The target is Fucolectin tachylectin-4 pentraxin-1 domain-containing protein.

Target sequence: KNKMEGLSYLFLLLENLALKGTAVQSTTYYSWGAANAIDGIRYAPGTASFCSITLNQLNPWWRLDLLDYYYIYKVTITNRADCCPERITGVEIRIGNSLENNGNNNPRCAVVTSPLPAGSTVSFSCGGMEGRYVNMYLPDIQMYLTLCEVEVYGVHCQ

Starting minibinder sequence: GPLPVTIEVSDNQLFIKYPENPNSDELQQIIDAVKEKADDVDDDDEMDKDLLDIAIDILQRMKAQ

Predicted complex (target, then binder):
Amino acid sequence: KNKMEGLSYLFLLLENLALKGTAVQSTTYYSWGAANAIDGIRYAPGTASFCSITLNQLNPWWRLDLLDYYYIYKVTITNRADCCPERITGVEIRIGNSLENNGNNNPRCAVVTSPLPAGSTVSFSCGGMEGRYVNMYLPDIQMYLTLCEVEVYGVHCQ
Amino acid sequence: GPLPVTIEVSDNQLFIKYPENPNSDELQQIIDAVKEKADDVDDDDEMDKDLLDIAIDILQRMKAQ
């Protein structure tokens, strides 16, 4: 709550918090590292893809550290455009403050329950869940976890 | 009389101006004004709707205190 003489203000700026964060993932396919998913590019045509990709492993995960604590209202995922759109089916979006089990035990915001079209961008409402860490996790699934952009929208905790 | 509330939303920003130290009833009036603004925003303005929804949540938390 901000104040001026006789008045109060509520000011909100909704920015992609992921751009200021850091990312790691369970394993890395060639040069397709975790940071590619937070480089601000939703779609990269052709062979110059800007996606994060794990190895084809069981229980793959990707974790974003927002570097501070936020109430998270929306998470957006951009699916790979040139192939392999099924790779994110079953992904759980987990939000919380714990690094236990690499952050994969944090509360679940949403699940990608149906196949998303190649190149699509889909948003998931997270209802103000408190978190510093945002995980994309495929439990009990063997897959190349592939994320071409992850966006996180929320407000700083006070 | 009606509580003077100003709501400006555009370009990923929301600014709500209201009289200081609102009581619970006044907070509800502010919440209702934000809800009315949210009803008026174009469905294509997804970020504007998100900002207004977040503001409603924050104001409801303030009212609950």
């Amino acid at each position: 709550k901000n104040k001026m003489e006789g008045l109060s203000y509520l000011f909100l700026l909704l920015e992609n918090l992921a751009l200021k964060g850091t990312a790691v993932q369970s394993t890395t396919y060639y040069s397709w590292g975790a940071a590619n998913a937070i480089d601000g590019i939703r779609y990269a045509p052709g062979t110059a893809s800007f996606c994060s990709i794990t190895l084809n492993q069981l229980n793959p995960w990707w974790r974003l550290d927002l570097l501070d604590y936020y109430y998270i209202y929306k998470v957006t995922i951009t699916n790979r455009a040139d192939c392999c759109p099924e790779r994110i089916t079953g992904v759980e979006i987990r939000i919380g403050n714990s690094l236990e089990n690499n952050g994969n035990n944090n509360p679940r915001c949403a699940v990608v329950t149906s196949p998303l079209p190649a190149g699509s961008t889909v948003s998931f409402s997270c209802g103000g869940m408190e978190g510093r860490y945002v995980n994309m996790y495929l439990p009990d699934i063997q897959m190349y976890l592939t994320l071409c952009e992850v966006e996180v929208y929320g407000v700083h905790c006070q | 009389g009606p509580l003077p509330v100003t709501i400006e939303v555009s370009d990923n920003q929301l600014f709500i101006k209201y009289p200081e130290n609102p009581n619970s009833d006044e907070l509800q009036q502010i919440i209702d004004a934000v809800k009315e603004k949210a009803d008026d925003v174009d469905d294509d303005d997804e970020m504007d709707k998100d900002l207004l929804d977040i503001a409603i949540d924050i104001l409801q938390r303030m009212k609950a205190q």

All structures and binding outcomes here are computed predictions, not measurements.

Trial 1 makes I58→M and R61→H in the binder's second helix, and the predicted effect on binding is detrimental. Methionine touches target L10 and L12 just as isoleucine does, but histidine gives up arginine's light contact with target Y71, Y73 and G128. Either mutation could be responsible. The starting design remains the reference, meaning the best design so far.

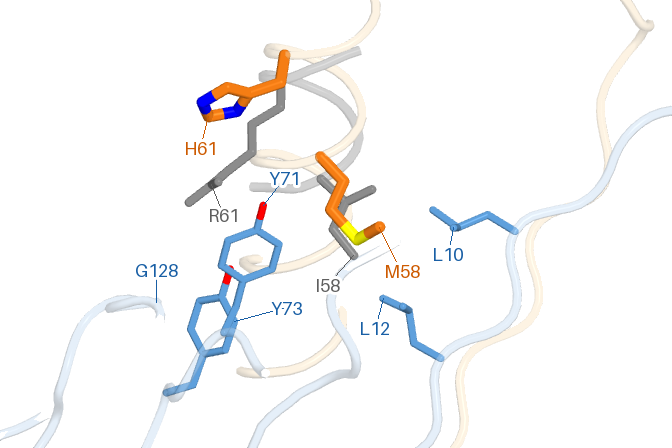
I58→M and R61→H near target L10, L12, Y71, Y73 and G128, with old side chains in gray, new ones in orange and target residues in blue. Here and below, any dashes link polar atoms that lie close in one sampled model; a bond that most other predictions lack is treated as absent in the text.

Trial 2 is R61→S alone, and honestly, the modelled mutant looks like a step backward. Serine makes no lasting contact with the target, and binder D57 loses its hydrogen bond to target Y73. Although arginine only grazes this patch, its long side chain may help seat that end of the helix.

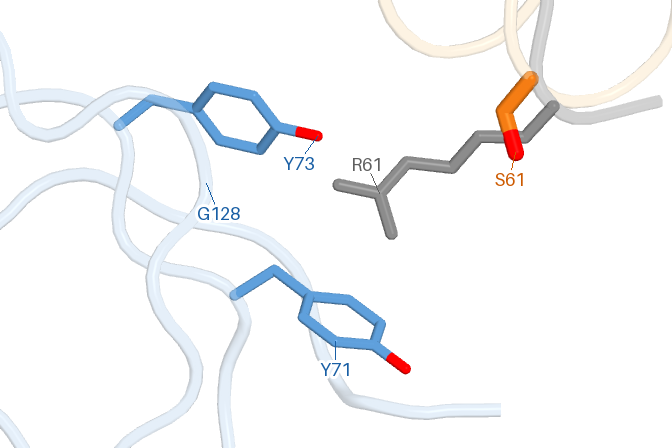
R61→S beside target Y71, Y73 and G128.

In trial 3, E20→A with L59→F renders the binder more potent at binding the target, according to the prediction. In the loop, alanine keeps glutamate's backbone hydrogen bond to target G6 and its packing against G6 and L7. On the second helix, phenylalanine rests against target L10, which leucine hardly reaches. Better hydrophobic packing is a plausible cause, though removing the charge could also matter. Both mutations enter the reference.

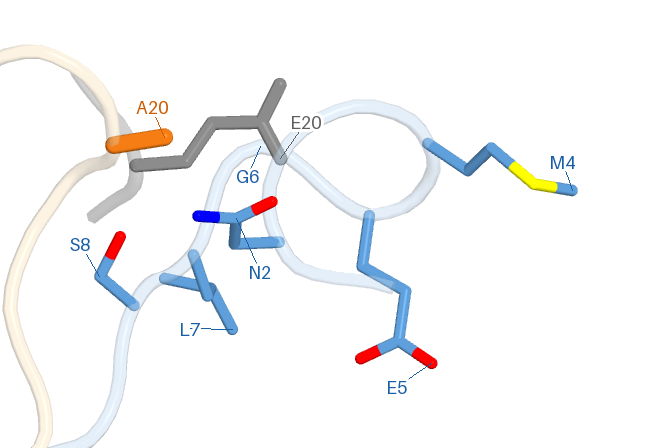
E20→A among target M4, E5, G6, L7 and S8.

Trial 4 puts K17→G in the binder's second strand, and it would seem to leave predicted affinity where it was. Lysine lies against target L7 and Y9, whereas glycine only brushes S8 and Y9. The lysine's packing appears dispensable, but removing it gains nothing, so the reference stays.

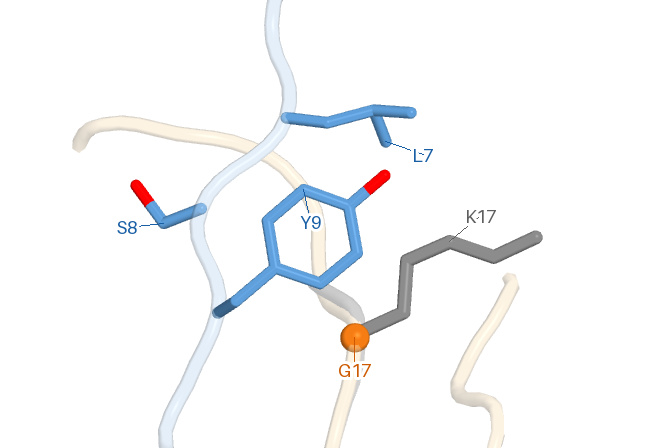
K17→G beside target L7, S8 and Y9.

Under Q13→M and N21→P, in trial 5, the interface is expected to become neither stronger nor weaker. On the second strand, methionine covers target F11 and L13 as glutamine does. In the loop, position 21 trades a faint contact with target S8 for one with M4, while binder A20 picks up S8. Neither mutation is kept.

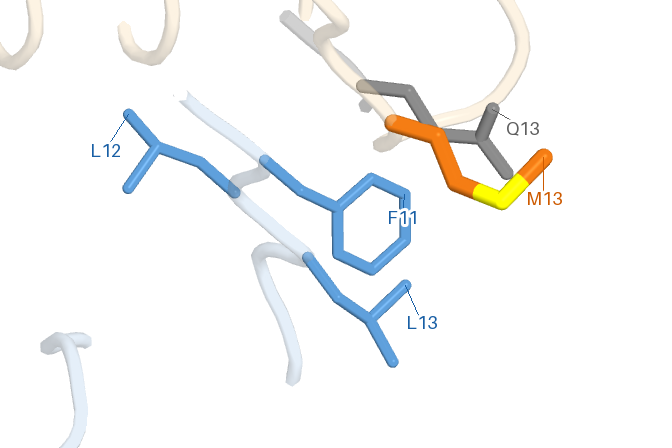
Q13→M beside target F11, L12 and L13.

The computed outcome of F15→R, in trial 6, is no real change in binding. Phenylalanine at this strand position leans on target Y9, and arginine leans on target F11 instead. Arginine can lie flat against an aromatic ring, so one contact may make up for the other. The reference keeps phenylalanine.

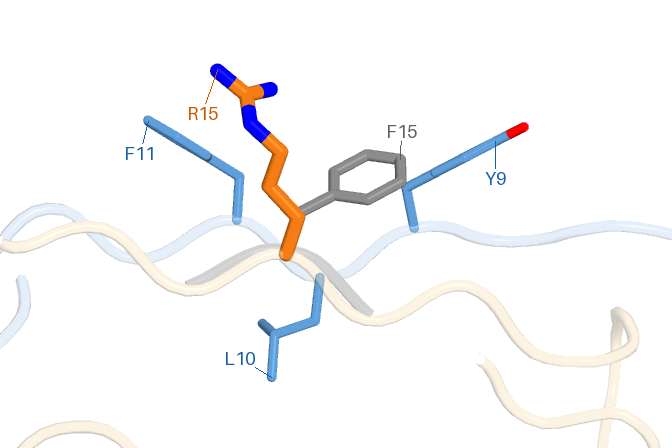
F15→R near target Y9, L10 and F11.

In trial 7, the predicted effect of I16→V on binding is neutral. Valine preserves the strand's backbone hydrogen bond to target L10 but, being a carbon smaller, no longer packs against that residue. Binder K17 also comes away from target Y9. This design apparently tolerates both losses, and the reference is unchanged.

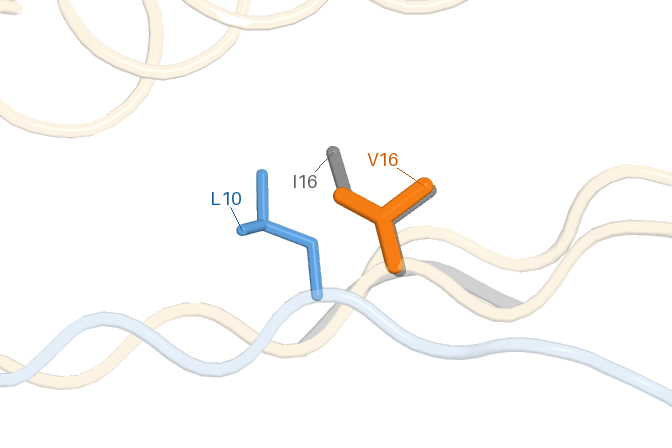
I16→V next to target L10.

Trial 8 combines Q13→W and L51→W, and honestly, the prediction looks like a big step backward. On the strand, W13 keeps target F11 but loses L13. On the second helix, W51 adds target L13 to leucine's contacts with L12 and L14. Binder F15 gains target F11, while binder I54 loses target L12. Tryptophan may be too bulky to let the helix sit properly, though neither mutation is tested alone. Both are dropped.

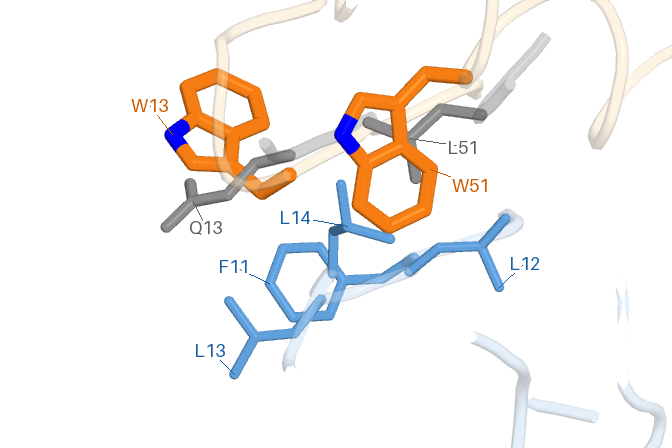
L51→W and Q13→W around target F11, L12, L13 and L14.

In trial 9, D50→P is predicted to render the binder far less potent at binding the target. Aspartate forms a salt bridge with target K74, whereas proline merely skims target L14. Binder M47 now touches K74, but binder R61 loses the hydrogen bond it makes to the target's G128 backbone in the reference. Proline removes a charge and tends to distort helices, and both effects probably count. Aspartate stays.

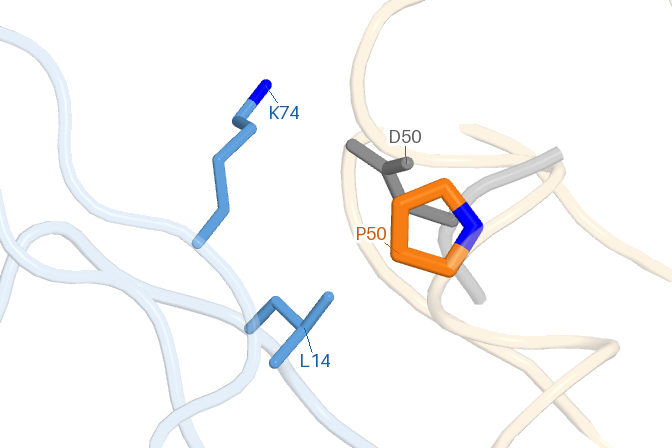
D50→P near target L14 and K74.

Trial 10 pairs Y18→D with I54→K, which would seem to leave computed affinity much lower. In the reference, binder Y18 pairs its backbone with target S8 and lies against S8 and Y9, while I54 on the helix meets target L12 and Y73. The mutant cannot be placed reliably, so its contacts are unknown. Putting charges at two packing positions is a likely cause, and the pair is discarded.

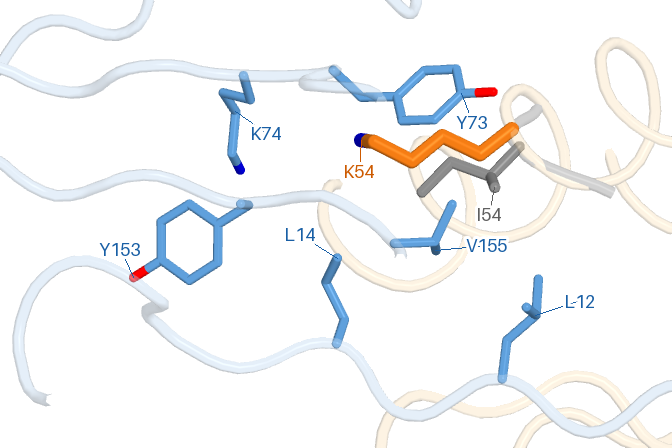
I54→K, with the variant laid onto the reference pose, among target L12, L14, Y73, K74, Y153 and V155.

Under L14→K, in trial 11, the modelled interface becomes far weaker. The binder's L14, on the second strand, both packs against target L12 and shares a backbone hydrogen bond with it. Lysine makes those contacts with target L14 instead, and binder I16 now pairs with target L12, so the strand has slipped by two residues. Binder N12 and Q13 lose their usual partners. The original alignment presumably cannot house a charge against target L12, and the reference keeps leucine.

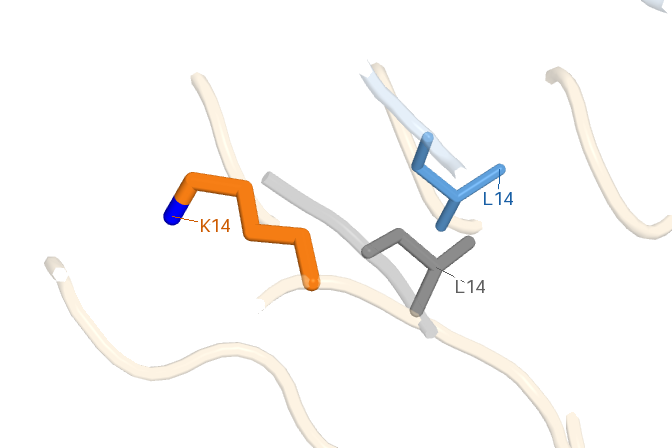
Binder L14→K beside target L14, with the old binder laid onto the new pose.

The predicted outcome of F15→W with I54→L, in trial 12, is a loss of binding. Both side chains actually gain neighbours: tryptophan adds target F11 to Y9, and leucine adds target V155 to L12 and Y73. However, binder D57 loses its hydrogen bond and packing with target Y73, and binder R61 loses its bond to target G128. Those losses along the helix may outweigh the local gains. Neither mutation is carried forward.

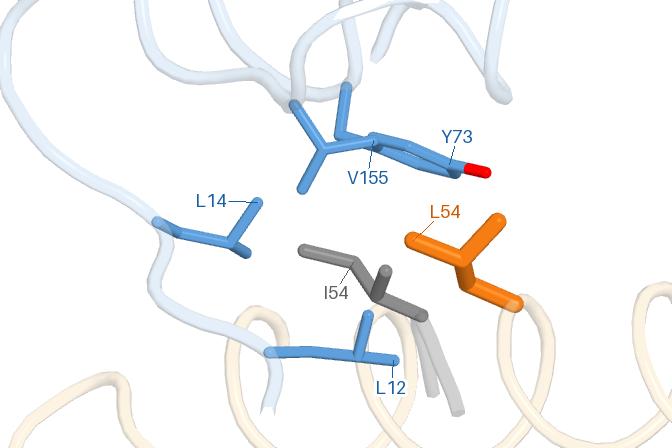
I54→L among target L12, L14, Y73 and V155.

Trial 13 makes T6→D and M47→S, and the computed effect on binding is favorable. Position 6, on the first strand, has no stable contact with the target before or after. On the second helix, methionine lies against target L14 and Y153, while serine only grazes L14. Elsewhere, binder F15 gains target F11. The contacts do not clearly explain the improvement or say which mutation supplies it. Both join the reference.

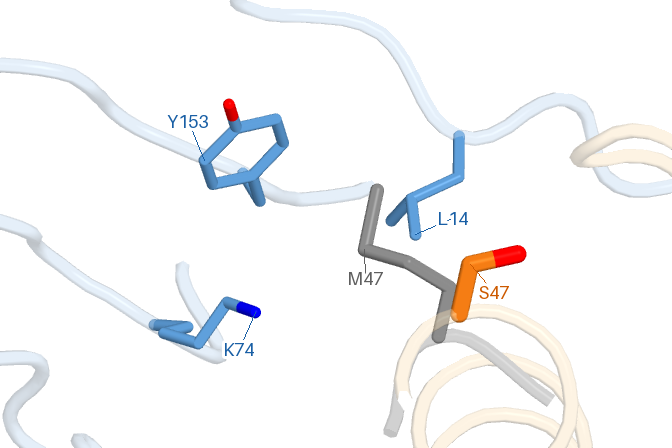
M47→S near target L14, K74 and Y153.

Trial 14 tries I16→L with L51→F, and honestly, this mutant looks like a setback in the prediction. Binder L16 keeps the backbone bond to target L10 but loses the packing, and F51 touches target L12 and L14 as leucine does. Binder I54 gains target L14, while binder N12 loses its backbone bond to it. Since valine at 16 sheds the same packing without penalty in trial 7, bulk at 51 is a reasonable but unproven suspect. The reference stands.

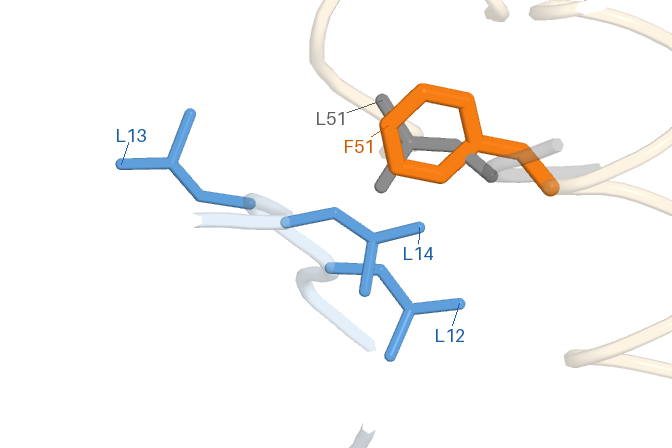
L51→F beside target L12, L13 and L14.

In trial 15, K17→P with Y18→M renders the modelled binder neither more nor less potent. Proline gives up lysine's contact with target L7 and only brushes S8 and Y9. Methionine reproduces tyrosine's backbone bond to target S8 and its packing against S8 and Y9, suggesting that the ring is optional. Binder D50 adds packing against target K74, and binder F15 loses target F11. Neither mutation is adopted.

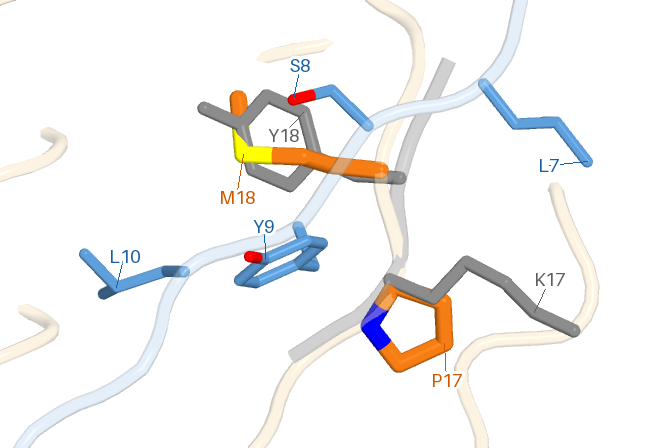
Y18→M and K17→P along target L7, S8, Y9 and L10.

Trial 16 is I58→L, and it would seem to leave predicted affinity higher. Leucine retains isoleucine's contacts with target L10 and L12 and also reaches Y71 and V155. The two side chains are the same size, but leucine branches farther from the backbone, which probably fits this hydrophobic patch better. The methionine in trial 1 makes neither extra contact. L58 goes into the reference.

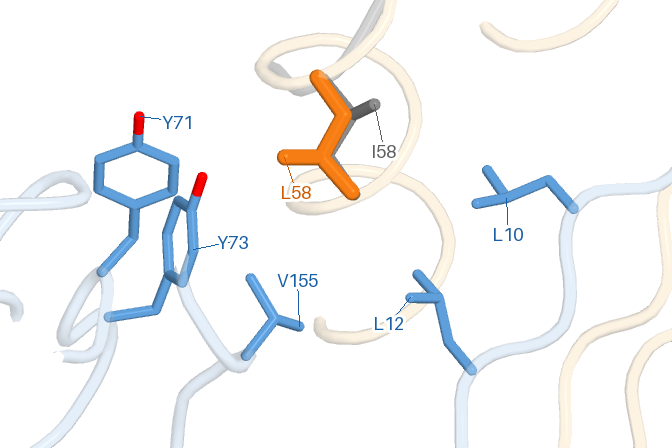
I58→L among target L10, L12, Y71, Y73 and V155.

Under Q13→G and I16→V, in trial 17, the interface is expected to become much weaker. Glycine loses glutamine's hold on target F11 and L13, leaving only faint contact with L14 and E15. The strand slips again, so that binder V16 pairs with target L12 instead of L10, and binder L14 with target L14 instead of L12. Flexible glycine is the natural suspect, but valine's neutral result comes from an earlier reference and does not clear it. Both are dropped.

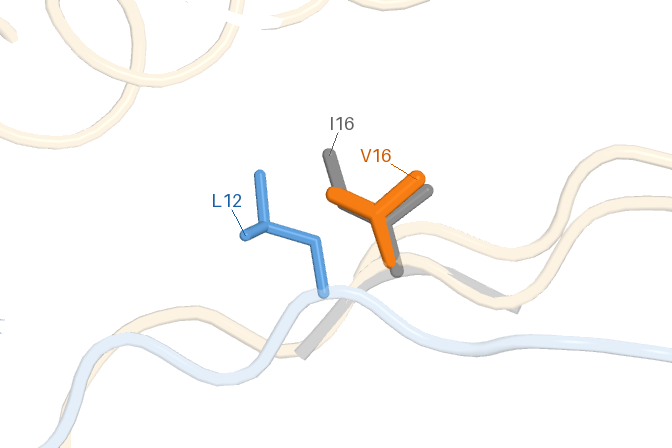
I16→V beside target L12, with the old binder laid onto the new pose.

Trial 18 repeats F15→R, and the predicted outcome is a large loss of binding. Phenylalanine now spans target Y9 and F11, while arginine holds only F11. The pose shifts, with binder L14 pairing with target L14 and binder Q13 hydrogen bonding to target E15. The same mutation is neutral in trial 6, before T6→D, M47→S and I58→L, so its effect evidently depends on the rest of the binder. The reference keeps phenylalanine.

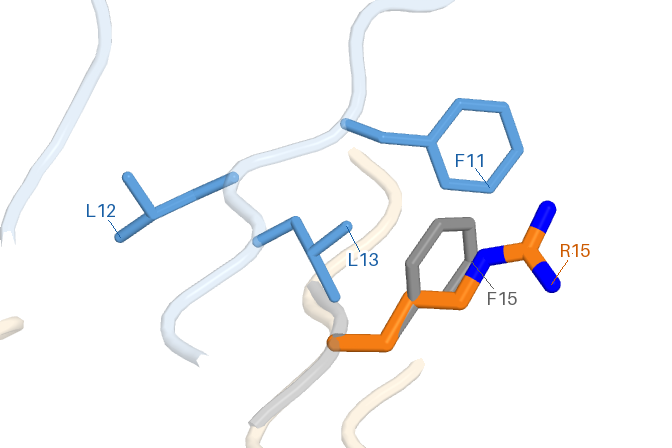
F15→R near target F11, L12 and L13, with the old binder laid onto the new pose.

The best design overall is the reference from trial 16, carrying T6→D, E20→A, M47→S, I58→L and L59→F. It is predicted to bind far better than the start, with a confidently modelled interface.

Final sequence: GPLPVDIEVSDNQLFIKYPANPNSDELQQIIDAVKEKADDVDDDDESDKDLLDIAIDLFQRMKAQ

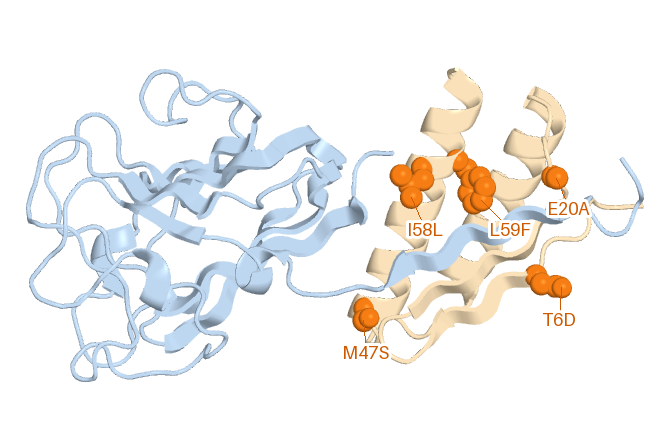
The whole final complex, with the target in pale blue, the binder in pale orange and side chains that differ from the start as orange spheres.

For this target, the predictions favor a binder strand held in one particular alignment, with the backbones of binder positions 12, 14, 16, 18 and 20 bonded to target L14, L12, L10, S8 and G6, respectively. Binder side chains appear to keep it there: leucine at 14, phenylalanine at 15, and glutamine or methionine at 13, with isoleucine the safest choice at 16. Position 17 is permissive, and 18 accepts methionine as well as tyrosine.

They also favor a helix that covers target L10, L12 and L14 with well-fitted hydrophobic side chains, namely binder L51, I54, L58 and F59. Leucine at 58 is the only gain traced to a single mutation. Polar contacts flank this patch, from binder D50 to target K74, D57 to target Y73, and R61 to the target's G128 backbone.

On the binder, the predictions argue against lysine at 14, arginine at 15, proline at 50 and shortening R61. Paired mutations also cast doubt on glycine at 13, large aromatics at 51 and charges at 18 or 54. Extra local contact does not seem worth having when it costs the strand its alignment or the helix its polar anchors.